# Antibody Fv variants against an SMI1/KNR4 family protein

Target, an SMI1/KNR4 family protein from Chryseobacterium sp. KBW03: MGVQPDMIKAKEKELSIQLTDELSIFFQNISKLILEGVEINFTELADETIQKKQYLTLGEFWLYGDGDQLLYNLENHHIYIFAHENQPPKAIKVANSFTDFIEKKLVTYLKEYE

Starting Fv, numbered sequentially along each chain: VH: EVQLVQSGPELKKPGASVKVSCKASGYTSTKYIMNWVRQAPGQGLEWMGWIIVINAKPTYADDFKGRFVFSLDTSVSTAYLQISSLKAEDTAVYYCERNSYSNNWGQGTLVTVSS VL: DIQVTQSPSSLSASVGDRVTITCITSTDVFSLLNWYQQKPGKVPKLLISGAKILQPGVPSRFSGSGSGTDFTLTISSLQPEDVATYYCLQLNYDPRTFGQGTKVEIK

Folding the sequences together gives this model.
Amino acid sequence: MGVQPDMIKAKEKELSIQLTDELSIFFQNISKLILEGVEINFTELADETIQKKQYLTLGEFWLYGDGDQLLYNLENHHIYIFAHENQPPKAIKVANSFTDFIEKKLVTYLKEYE
Amino acid sequence: EVQLVQSGPELKKPGASVKVSCKASGYTSTKYIMNWVRQAPGQGLEWMGWIIVINAKPTYADDFKGRFVFSLDTSVSTAYLQISSLKAEDTAVYYCERNSYSNNWGQGTLVTVSS
Amino acid sequence: DIQVTQSPSSLSASVGDRVTITCITSTDVFSLLNWYQQKPGKVPKLLISGAKILQPGVPSRFSGSGSGTDFTLTISSLQPEDVATYYCLQLNYDPRTFGQGTKVEIK
């Protein structure tokens, strides 16, 4: 279910990045998260430069906009969505950390479905 | 372009039901939500809730739990708002809306509830 | 529920004036705040998404600023066609919450 540590090291080498502890721990427990409105997949992690800033693309999050990408800022470790539908695209901040995003936003959305 | 076309105005008596339709055209993805927004005469905009298209799962704001039901017919790309046991205070324009940069609002459906 | 306090509730200004409308949220909504324009009898029109992103076809005299809890819509030079009611919407928390609206009129 989770990603082995040597596979995490291989991905870090592939992307020339170092995952934070919060992302590394998450992926060691869950390699792929598919929920209503969000998809996060270790194998699809990618490095992305947007407006001269470096992001890690985590997956998709479309509860705010159609087909928005979920982004992790490699400098400040905040969570963004990449709103790219029909404007010069910009990253819109949606959480202060990955852990905060998972625990506060996704749990909140899941509770609304009951 | 993507368009949302709603059904025409409705005149109803208290206690009746109404079903407003919102047909989506030009859509190629099922990864979206449809919001419903109410505007009573002379009043502001009020978010009612949404429905997730992929699984047809609705979410309602607290004031809209009960008599308001969101549904879908994916075979014709249409979302529905059904209001049962209509009250005079349900008189409003009802909008469907897709949150996007392309300004995806339906034209609105006036529902008038009058004895 | 998140409270969104929009001010002023109405204003009257001359053509060419700089107009400022504010929205204050009761809790941090980051940049998840949209601005809409609604003319009488018309559907709302998205002007600005994500606090600052100007939508296609919206005149450059419109701009948005702010993050967190304090947000501003600015019309740098008011024009006759800008007469409308303006709304902000926070979409970080459910239920999503509109501001009460600001009616803009020409003197």
């Amino acid at each position: 279910m989770g990603v082995q540590p040597d596979m995490i090291k291989a991905k870090e080498k592939e992307l020339s990045i170092q995952l934070t502890d919060e992302l590394s721990i998450f992926f060691q427990n869950i390699s792929k998260l598919i929920l209503e409105g969000v998809e996060i997949n270790f194998t699809e992690l990618a490095d992305e430069t947007i407006q001269k800033k470096q992001y890690l693309t985590l997956g998709e999050f479309w509860l705010y906009g159609d087909g928005d990408q979920l982004l992790y800022n490699l400098e400040n470790h905040h969570i963004y969505i990449f709103a790219h539908e029909n404007q010069p695209p910009k990253a819109i901040k949606v959480a202060n950390s990955f852990t905060d995003f998972i625990e506060k936003k996704l749990v909140t959305y899941l509770k609304e479905y009951e | 372009e993507v368009q949302l076309v709603q059904s025409g105005p409705e005149l109803k008596k208290p206690g009746a039901s109404v079903k407003v339709s919102c047909k989506a055209s030009g859509y190629t993805s099922t990864k979206y939500i449809m919001n419903w927004v109410r505007q009573a005469p002379g009043q502001g905009l009020e978010w009612m809730g949404w429905i997730i298209v992929i699984n047809a799962k609705p979410t309602y704001a607290d004031d809209f739990k009960g008599r308001f039901v969101f549904s879908l017919d994916t075979s014709v790309s249409t979302a529905y708002l059904q209001i049962s046991s209509l009250k005079a205070e349900d008189t409003a324009v009802y909008y469907c809306e897709r949150n996007s940069y392309s300004n995806n609002w339906g034209q609105g459906t006036l529902v008038t509830v009058s004895s | 529920d998140i409270q969104v306090t929009q001010s002023p509730s109405s204003l009257s200004a001359s053509v060419g004036d700089r107009v400022t409308i504010t929205c204050i949220t009761s809790t941090d909504v980051f940049s998840l705040l949209n601005w809409y324009q609604q003319k009488p009898g018309k559907v709302p029109k998205l002007l600005i998404s994500g606090a600052k992103i100007l939508q296609p076809g919206v005149p450059s005299r419109f701009s948005g600023s702010g993050s967190g809890t304090d947000f501003t819509l600015t019309i740098s030079s008011l024009q006759p066609e800008d007469v409308a009611t303006y709304y902000c919407l926070q979409l970080n928390y459910d239920p999503r919450t509109f501001g009460q609206g600001t009616k803009v009129e020409i003197k």

All structures and changes in binding described here were computed, not measured.

## The light-chain loops

The first variant was light p.Leu91Ile/p.Asn92Gly, in CDR-L3. In the starting design, Leu91 lay against target Tyr64 and Asn92 hydrogen-bonded to target Lys105. Predicted direction of binding: no clear change, so the parent was kept. Ile91 only grazed Tyr64, but the Gly92 backbone hydrogen-bonded to Tyr64 and Lys105, and heavy Tyr101 reached target Ile81. These gains may have offset the lost packing.

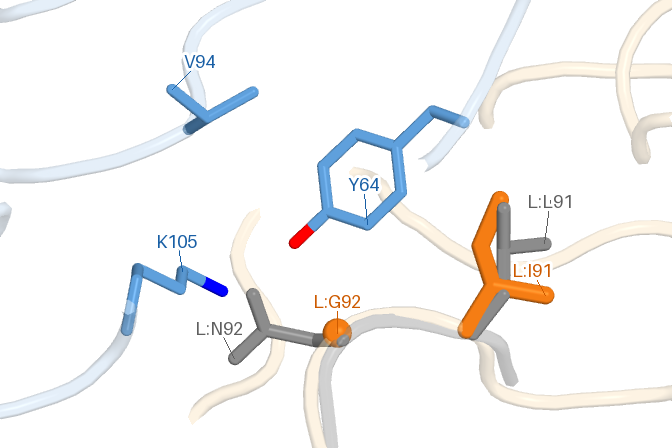
Light p.Leu91Ile/p.Asn92Gly near target Tyr64, Val94 and Lys105, with old side chains gray, new ones orange and target residues blue. In every panel, a dashed line is a polar contact in that particular model; only those that persist from model to model count as bonds in the text.

Light p.Phe30Glu/p.Leu54Phe replaced a CDR-L1 ring that covered target Lys93, Val94, Ala95 and Asn96, and a CDR-L2 leucine that brushed target Gln87. In this variant, predicted recognition of the target was poorer, and the parent stayed. The complex could not be modelled with confidence, so the new contacts were unknown. Putting a charge in place of a well-packed ring was a plausible cause, though Phe54 could have contributed.

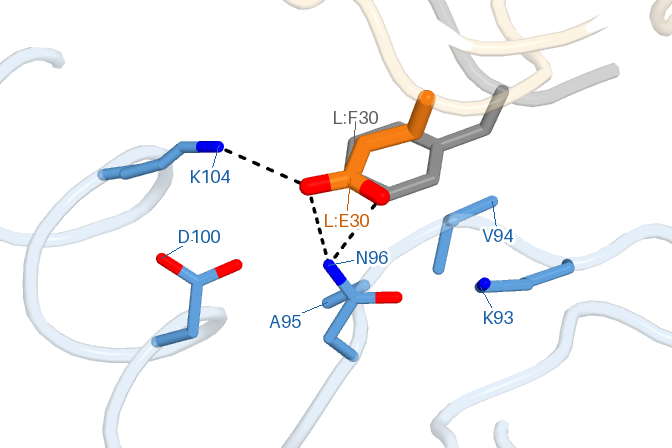
Light p.Phe30Glu with the target stretch from Lys93 to Asn96, plus Asp100 and Lys104.

## The heavy-chain loops

Heavy p.Ile52Leu/p.Tyr101Trp altered Ile52 in CDR-H2, which rested on target Glu36, and Tyr101 in CDR-H3, which rested on target Ala83. The modelled hold on the target became much tighter, and this variant became the parent. Leu52 still lay on Glu36. Trp101 spread across target Tyr64, Ile81, Ala83 and Ile92 and hydrogen-bonded to Asp68. Heavy Ser100 and light Arg96 also closed onto Tyr64, and heavy Asn99 bonded to target Glu85. The larger indole probably suited this hydrophobic patch, with its NH available to the neighbouring acid, although neither mutation was tested alone.

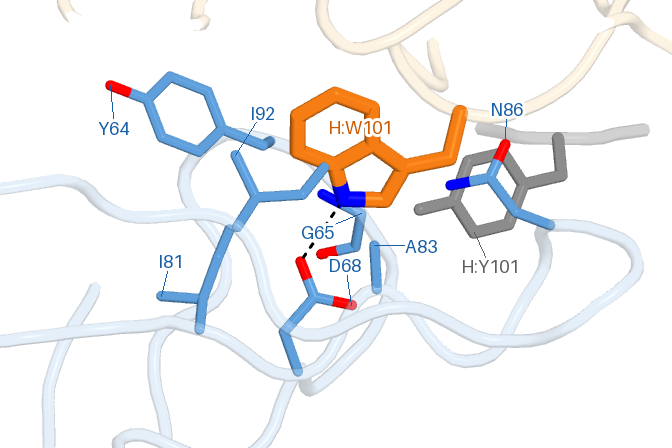
Heavy p.Tyr101Trp among target Tyr64, Asp68, Ile81, Ala83 and Ile92.

Heavy p.Lys57Phe/p.Thr59Asn changed two CDR-H2 residues that met target Tyr113, Lys57 through packing and Thr59 through a hydrogen bond. With these mutations, contact with the target was expected to persist about unchanged, and neither was carried forward. Phe57 moved onto target Glu36 while heavy Asn55 lost its packing there, and Asn59 barely reached target Tyr109. This edge of the interface seemed able to trade one contact for another.

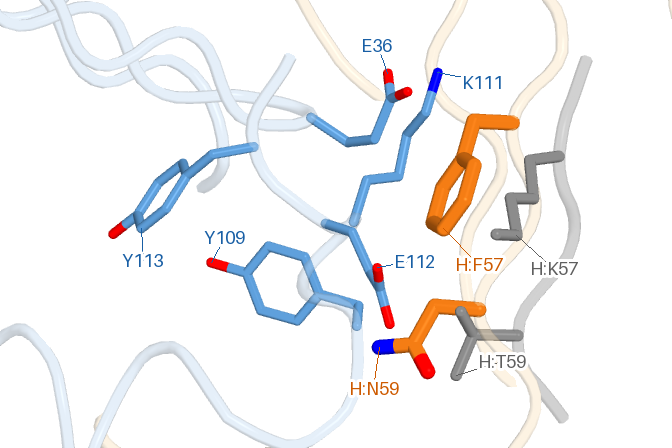
Heavy p.Lys57Phe/p.Thr59Asn beside target Glu36, Tyr109 and Tyr113.

Next came heavy p.Lys31Thr/p.Ser100Thr. Lys31 in CDR-H1 formed salt bridges with target Glu39 and Glu60 and lay on Trp62, while Ser100 in CDR-H3 sat against target Tyr64 and shared a backbone hydrogen bond with it. Predicted direction of binding: downward, leaving the parent in place. Thr100 kept those contacts and added a bond to the Tyr64 backbone, but Thr31 only skimmed target Asp66 and Gly67. The loss of a long, positive side chain between two acids was the likelier cause, and a new salt bridge from heavy Arg98 to target Glu85 did not make up for it.

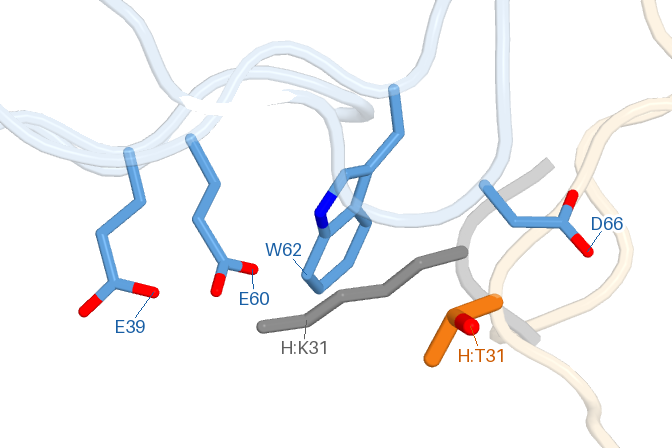
Heavy p.Lys31Thr with target Glu39, Glu60, Trp62 and Asp66.

## Around the target's Trp62–Gly67 loop

Light p.Phe30Ile/p.Leu91Gly changed the ring over target Lys93 to Asn96 and the leucine that now both packed against target Tyr64 and bonded to it through its backbone. Computed recognition of the target was far poorer, and the variant was dropped. Ile30 covered only Lys93 and Val94, and Gly91 hardly met Tyr64. Heavy Ser100 lost its packing on Tyr64, and hydrogen bonds to target Glu85 and Asn86 disappeared, although light Ser31 gained one to the Lys93 backbone. Removing hydrophobic bulk at two sites probably loosened the surrounding interface too.

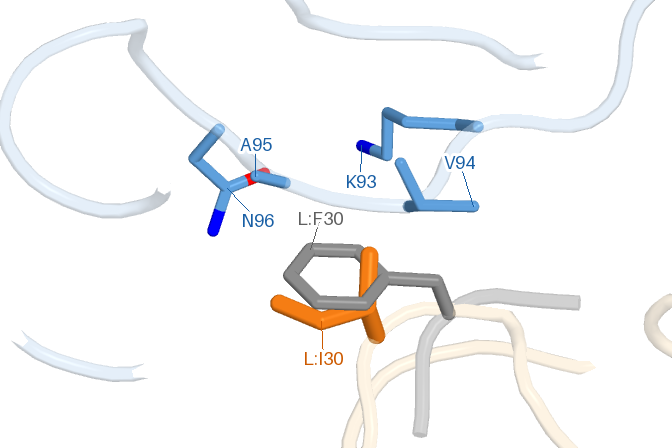
Light p.Phe30Ile against target Lys93, Val94, Ala95 and Asn96.

In CDR-H1, heavy p.Tyr27Gln/p.Tyr32Trp replaced Tyr27, which had no stable target contact, and Tyr32, which grazed target Trp62 and Asp66. The predicted hold was neither tighter nor looser, so the parent remained. Gln27 hydrogen-bonded to Asp66, Trp32 stayed as marginal as the tyrosine, and heavy Asn55 lost its packing on target Glu36. The larger ring apparently found no extra surface to cover.

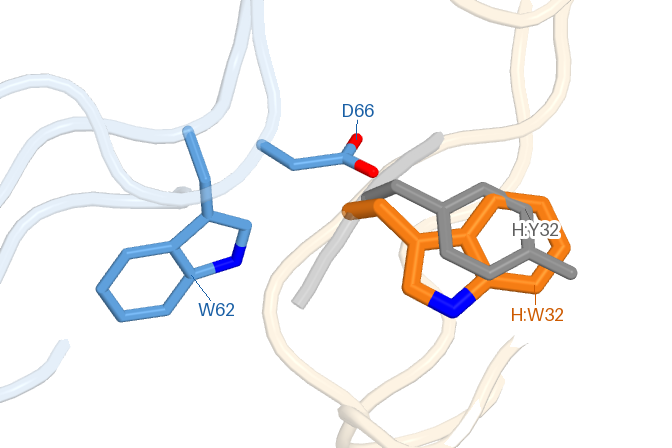
Heavy p.Tyr32Trp near target Trp62 and Asp66.

Heavy p.Ser102Thr was then paired with light p.Leu91Ile. Ser102 in CDR-H3 had no lasting contact, while Leu91 held target Tyr64 by packing and a backbone bond. With both applied, contact with the target was expected to strengthen, and the variant became the parent. Thr102 packed against target Glu85, Ile91 kept both Tyr64 interactions, and light Tyr93 reached target Lys104. Heavy Asn55 let go of target Glu36, and light Gln55 of target Asn86. Threonine's extra methyl group may have helped, but its share could not be separated from that of Ile91, which had appeared earlier in a neutral pair on a different parent.

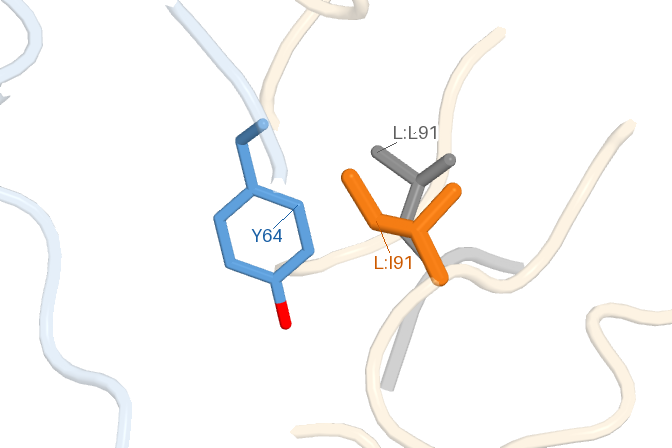
Light p.Leu91Ile beside target Tyr64.

The next variant combined heavy p.Pro58Thr with light p.Asn92Val. Pro58 in CDR-H2 made no steady contact, and Asn92 now only brushed target Tyr64, Val94 and Lys104. Predicted direction of binding: downward, so the parent was retained. Thr58 also stayed clear of the target, and the Val92 backbone hydrogen-bonded to target Lys105. The contacts did not explain the decline.

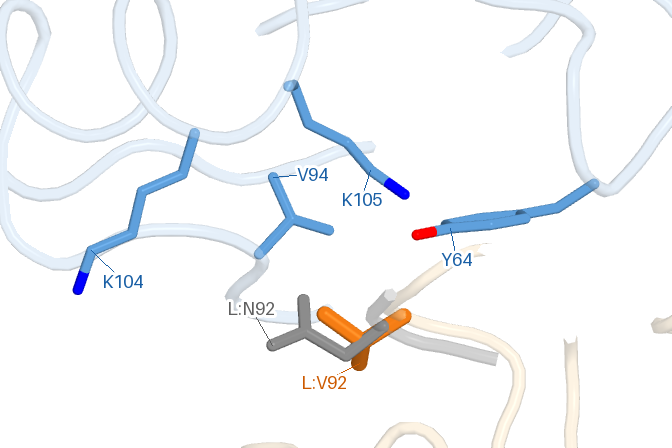
Light p.Asn92Val with target Tyr64, Val94, Lys104 and Lys105.

Heavy p.Lys57His/p.Trp101His replaced a lysine that now formed a salt bridge with target Glu36, and the tryptophan that contacted target Tyr64, Asp68, Ile81, Ala83, Glu85, Asn86 and Ile92. In this variant, modelled recognition was far poorer, and it was set aside. His57 shifted to target Tyr113. His101 kept the Asp68 bond and made a backbone bond to Glu85, but packed only on Gly65 and Ala83. Heavy Ser100 and light Ile91 each lost an interaction with Tyr64. The small ring probably left the hydrophobic patch underfilled, though the missing salt bridge may have added to the cost.

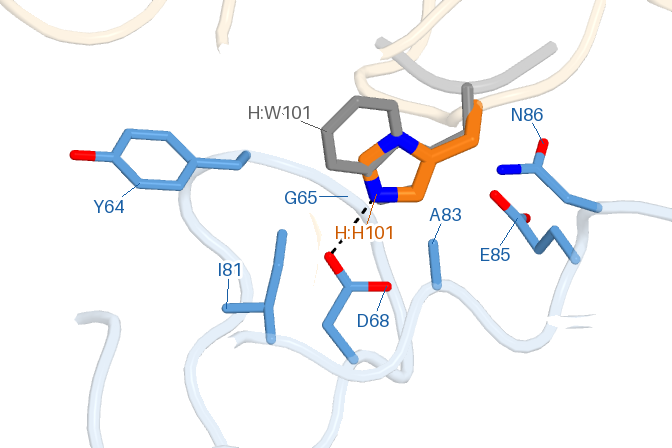
Heavy p.Trp101His among target Tyr64, Gly65, Asp68, Ile81, Ala83 and Glu85.

## Around target Glu85–Lys90 and the interface rim

Light p.Ser31Glu/p.Lys52Ser changed residues in CDR-L1 and CDR-L2 that had no steady target contact. The computed hold on the target stayed about the same, as did the parent. Glu31 formed a salt bridge with target Lys90, which Ser52 grazed, while light Tyr93 left target Lys104. An ion pair at the rim may have gained little because water competes for both charges.

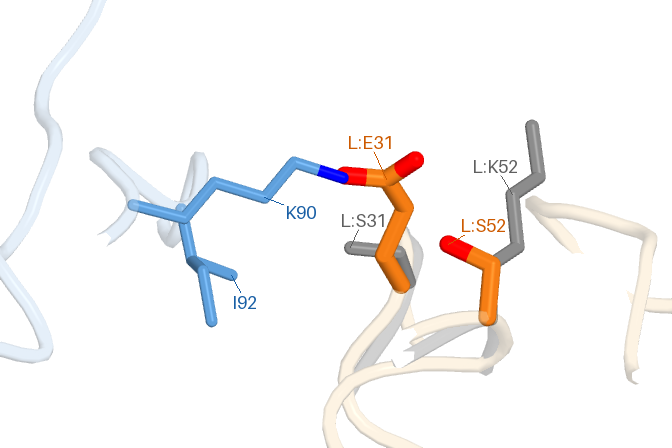
Light p.Ser31Glu/p.Lys52Ser near target Lys90 and Ile92.

Heavy p.Pro58Thr returned alongside light p.Tyr93Asp, replacing the non-contacting proline and a CDR-L3 tyrosine that lay on target Lys104. Contact with the target was expected to persist roughly unchanged, and the parent was kept. Thr58 brushed target Tyr113, Asp93 brushed target Lys105, and heavy Lys57 lost its salt bridge to target Glu36. Neither that bridge nor the Tyr93 ring therefore appeared essential.

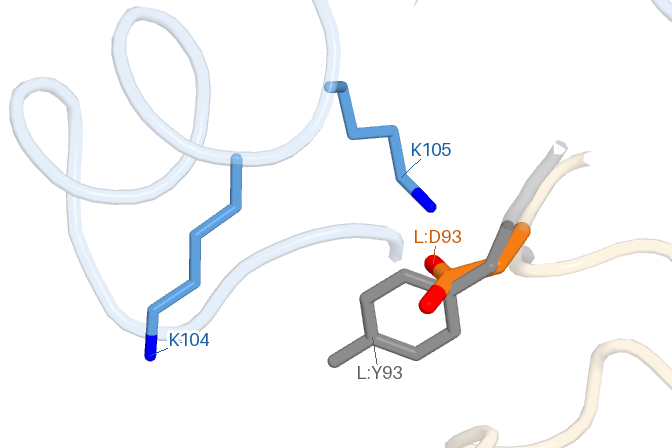
Light p.Tyr93Asp beside target Lys104 and Lys105.

Heavy p.Asn99Ile was combined with light p.Ile53Val. Asn99 in CDR-H3 hydrogen-bonded to target Asp66 and Glu85, and Ile53 in CDR-L2 lay against target Asn86 and Lys90. Predicted direction of binding: sharply downward, and the parent stood. Val53 kept the same partners, whereas Ile99 pressed on both acids without bonding to them. Packing on target Tyr64, Glu85 and Lys104 was lost elsewhere, and light Asp94 came close to the like-charged target Glu112. Covering two carboxylates with a side chain that cannot donate hydrogen bonds was the most plausible cause, though it was not isolated.

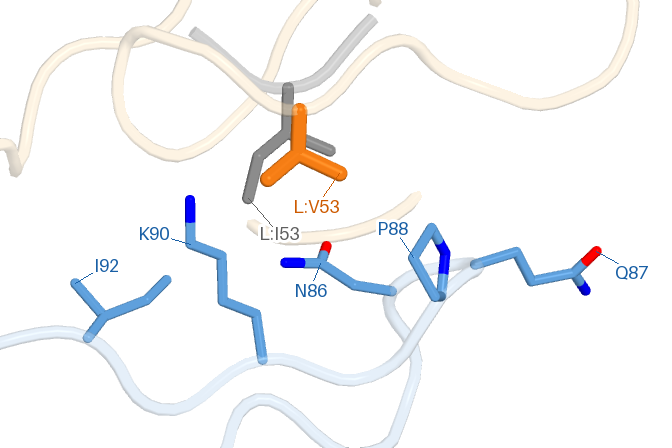
Light p.Ile53Val with target Asn86, Gln87, Lys90 and Ile92.

Heavy p.Pro58Thr and light p.Ser31Glu were then tried together, both replacing residues without stable target contacts. Predicted recognition of the target was intact but no better, so neither was adopted. The Thr58 backbone bonded to target Tyr113, and Glu31 again paired with target Lys90. Added polar contacts at the rim again seemed to count for little. Since Thr58 had now appeared in two neutral variants, Val92 became the likelier source of the earlier decline.

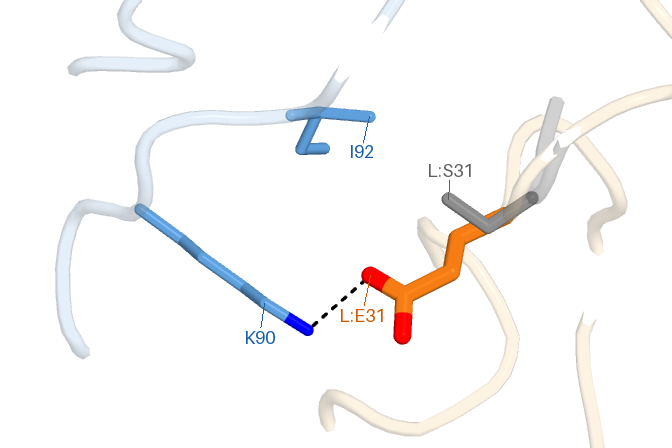
Light p.Ser31Glu near target Lys90 and Ile92.

Light p.Ser31Asn/p.Ile53Phe changed the non-contacting serine and the isoleucine on target Asn86 and Lys90. The modelled hold was looser, and the parent was kept. Asn31 found no partner, and Phe53 retained only Lys90. Light Asp94 gained contact with target Tyr109, while light Tyr93 left target Lys104. The rigid ring may have fitted this site less well than a branched aliphatic side chain.

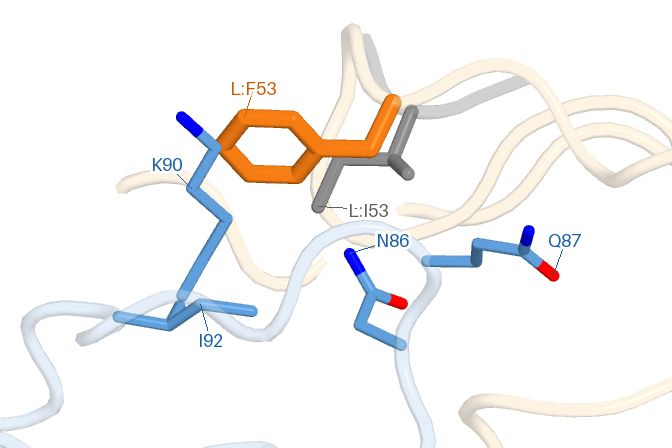
Light p.Ile53Phe with target Asn86, Gln87, Lys90 and Ile92.

## What the target wants

The best design carried heavy p.Ile52Leu/p.Tyr101Trp/p.Ser102Thr and light p.Leu91Ile. It was predicted to bind far better than the starting Fv, with moderate confidence in the modelled interface.

Final sequence: VH: EVQLVQSGPELKKPGASVKVSCKASGYTSTKYIMNWVRQAPGQGLEWMGWILVINAKPTYADDFKGRFVFSLDTSVSTAYLQISSLKAEDTAVYYCERNSWTNNWGQGTLVTVSS VL: DIQVTQSPSSLSASVGDRVTITCITSTDVFSLLNWYQQKPGKVPKLLISGAKILQPGVPSRFSGSGSGTDFTLTISSLQPEDVATYYCLQINYDPRTFGQGTKVEIK

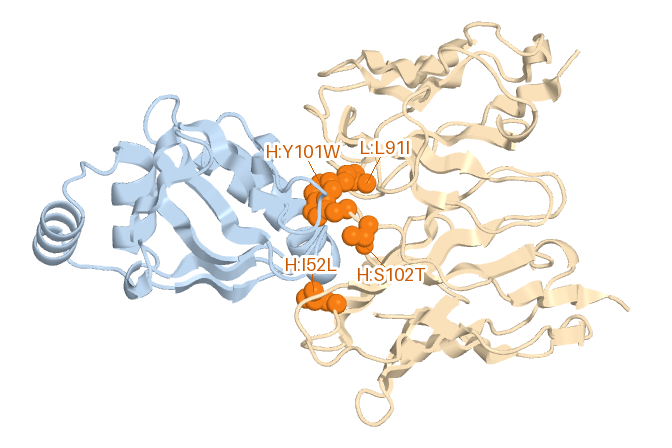
The final complex, with the target pale blue, the binder pale orange and side chains that differ from the start as orange spheres.

Mutations were always paired, so preferences at single positions remained inferences. The predictions favored tryptophan at heavy 101, covering target Tyr64, Ile81, Ala83 and Ile92 while bonding to Asp68. They favored enclosing Tyr64 with a branched hydrophobic residue at light 91, supported by heavy Ser100, light Leu32 and light Arg96, and keeping phenylalanine at light 30 over target Lys93 to Asn96.

On the target's acids, they favored positive charges and hydrogen-bond donors: heavy Lys31 at Glu39 and Glu60, heavy Arg98 at Asp66, and heavy Asn99 at Asp66 and Glu85. Heavy Leu52, heavy Thr102 and light Ile53 supplied compact packing around these central contacts.

The predictions disfavored variants that shrank heavy 101, light 30 or light 91, removed the charge at heavy 31, made heavy 99 hydrophobic, or put an acid at light 30, valine at light 92 or phenylalanine at light 53. Extra polar contacts from light 31, heavy 27 and heavy 58 brought no clear predicted gain.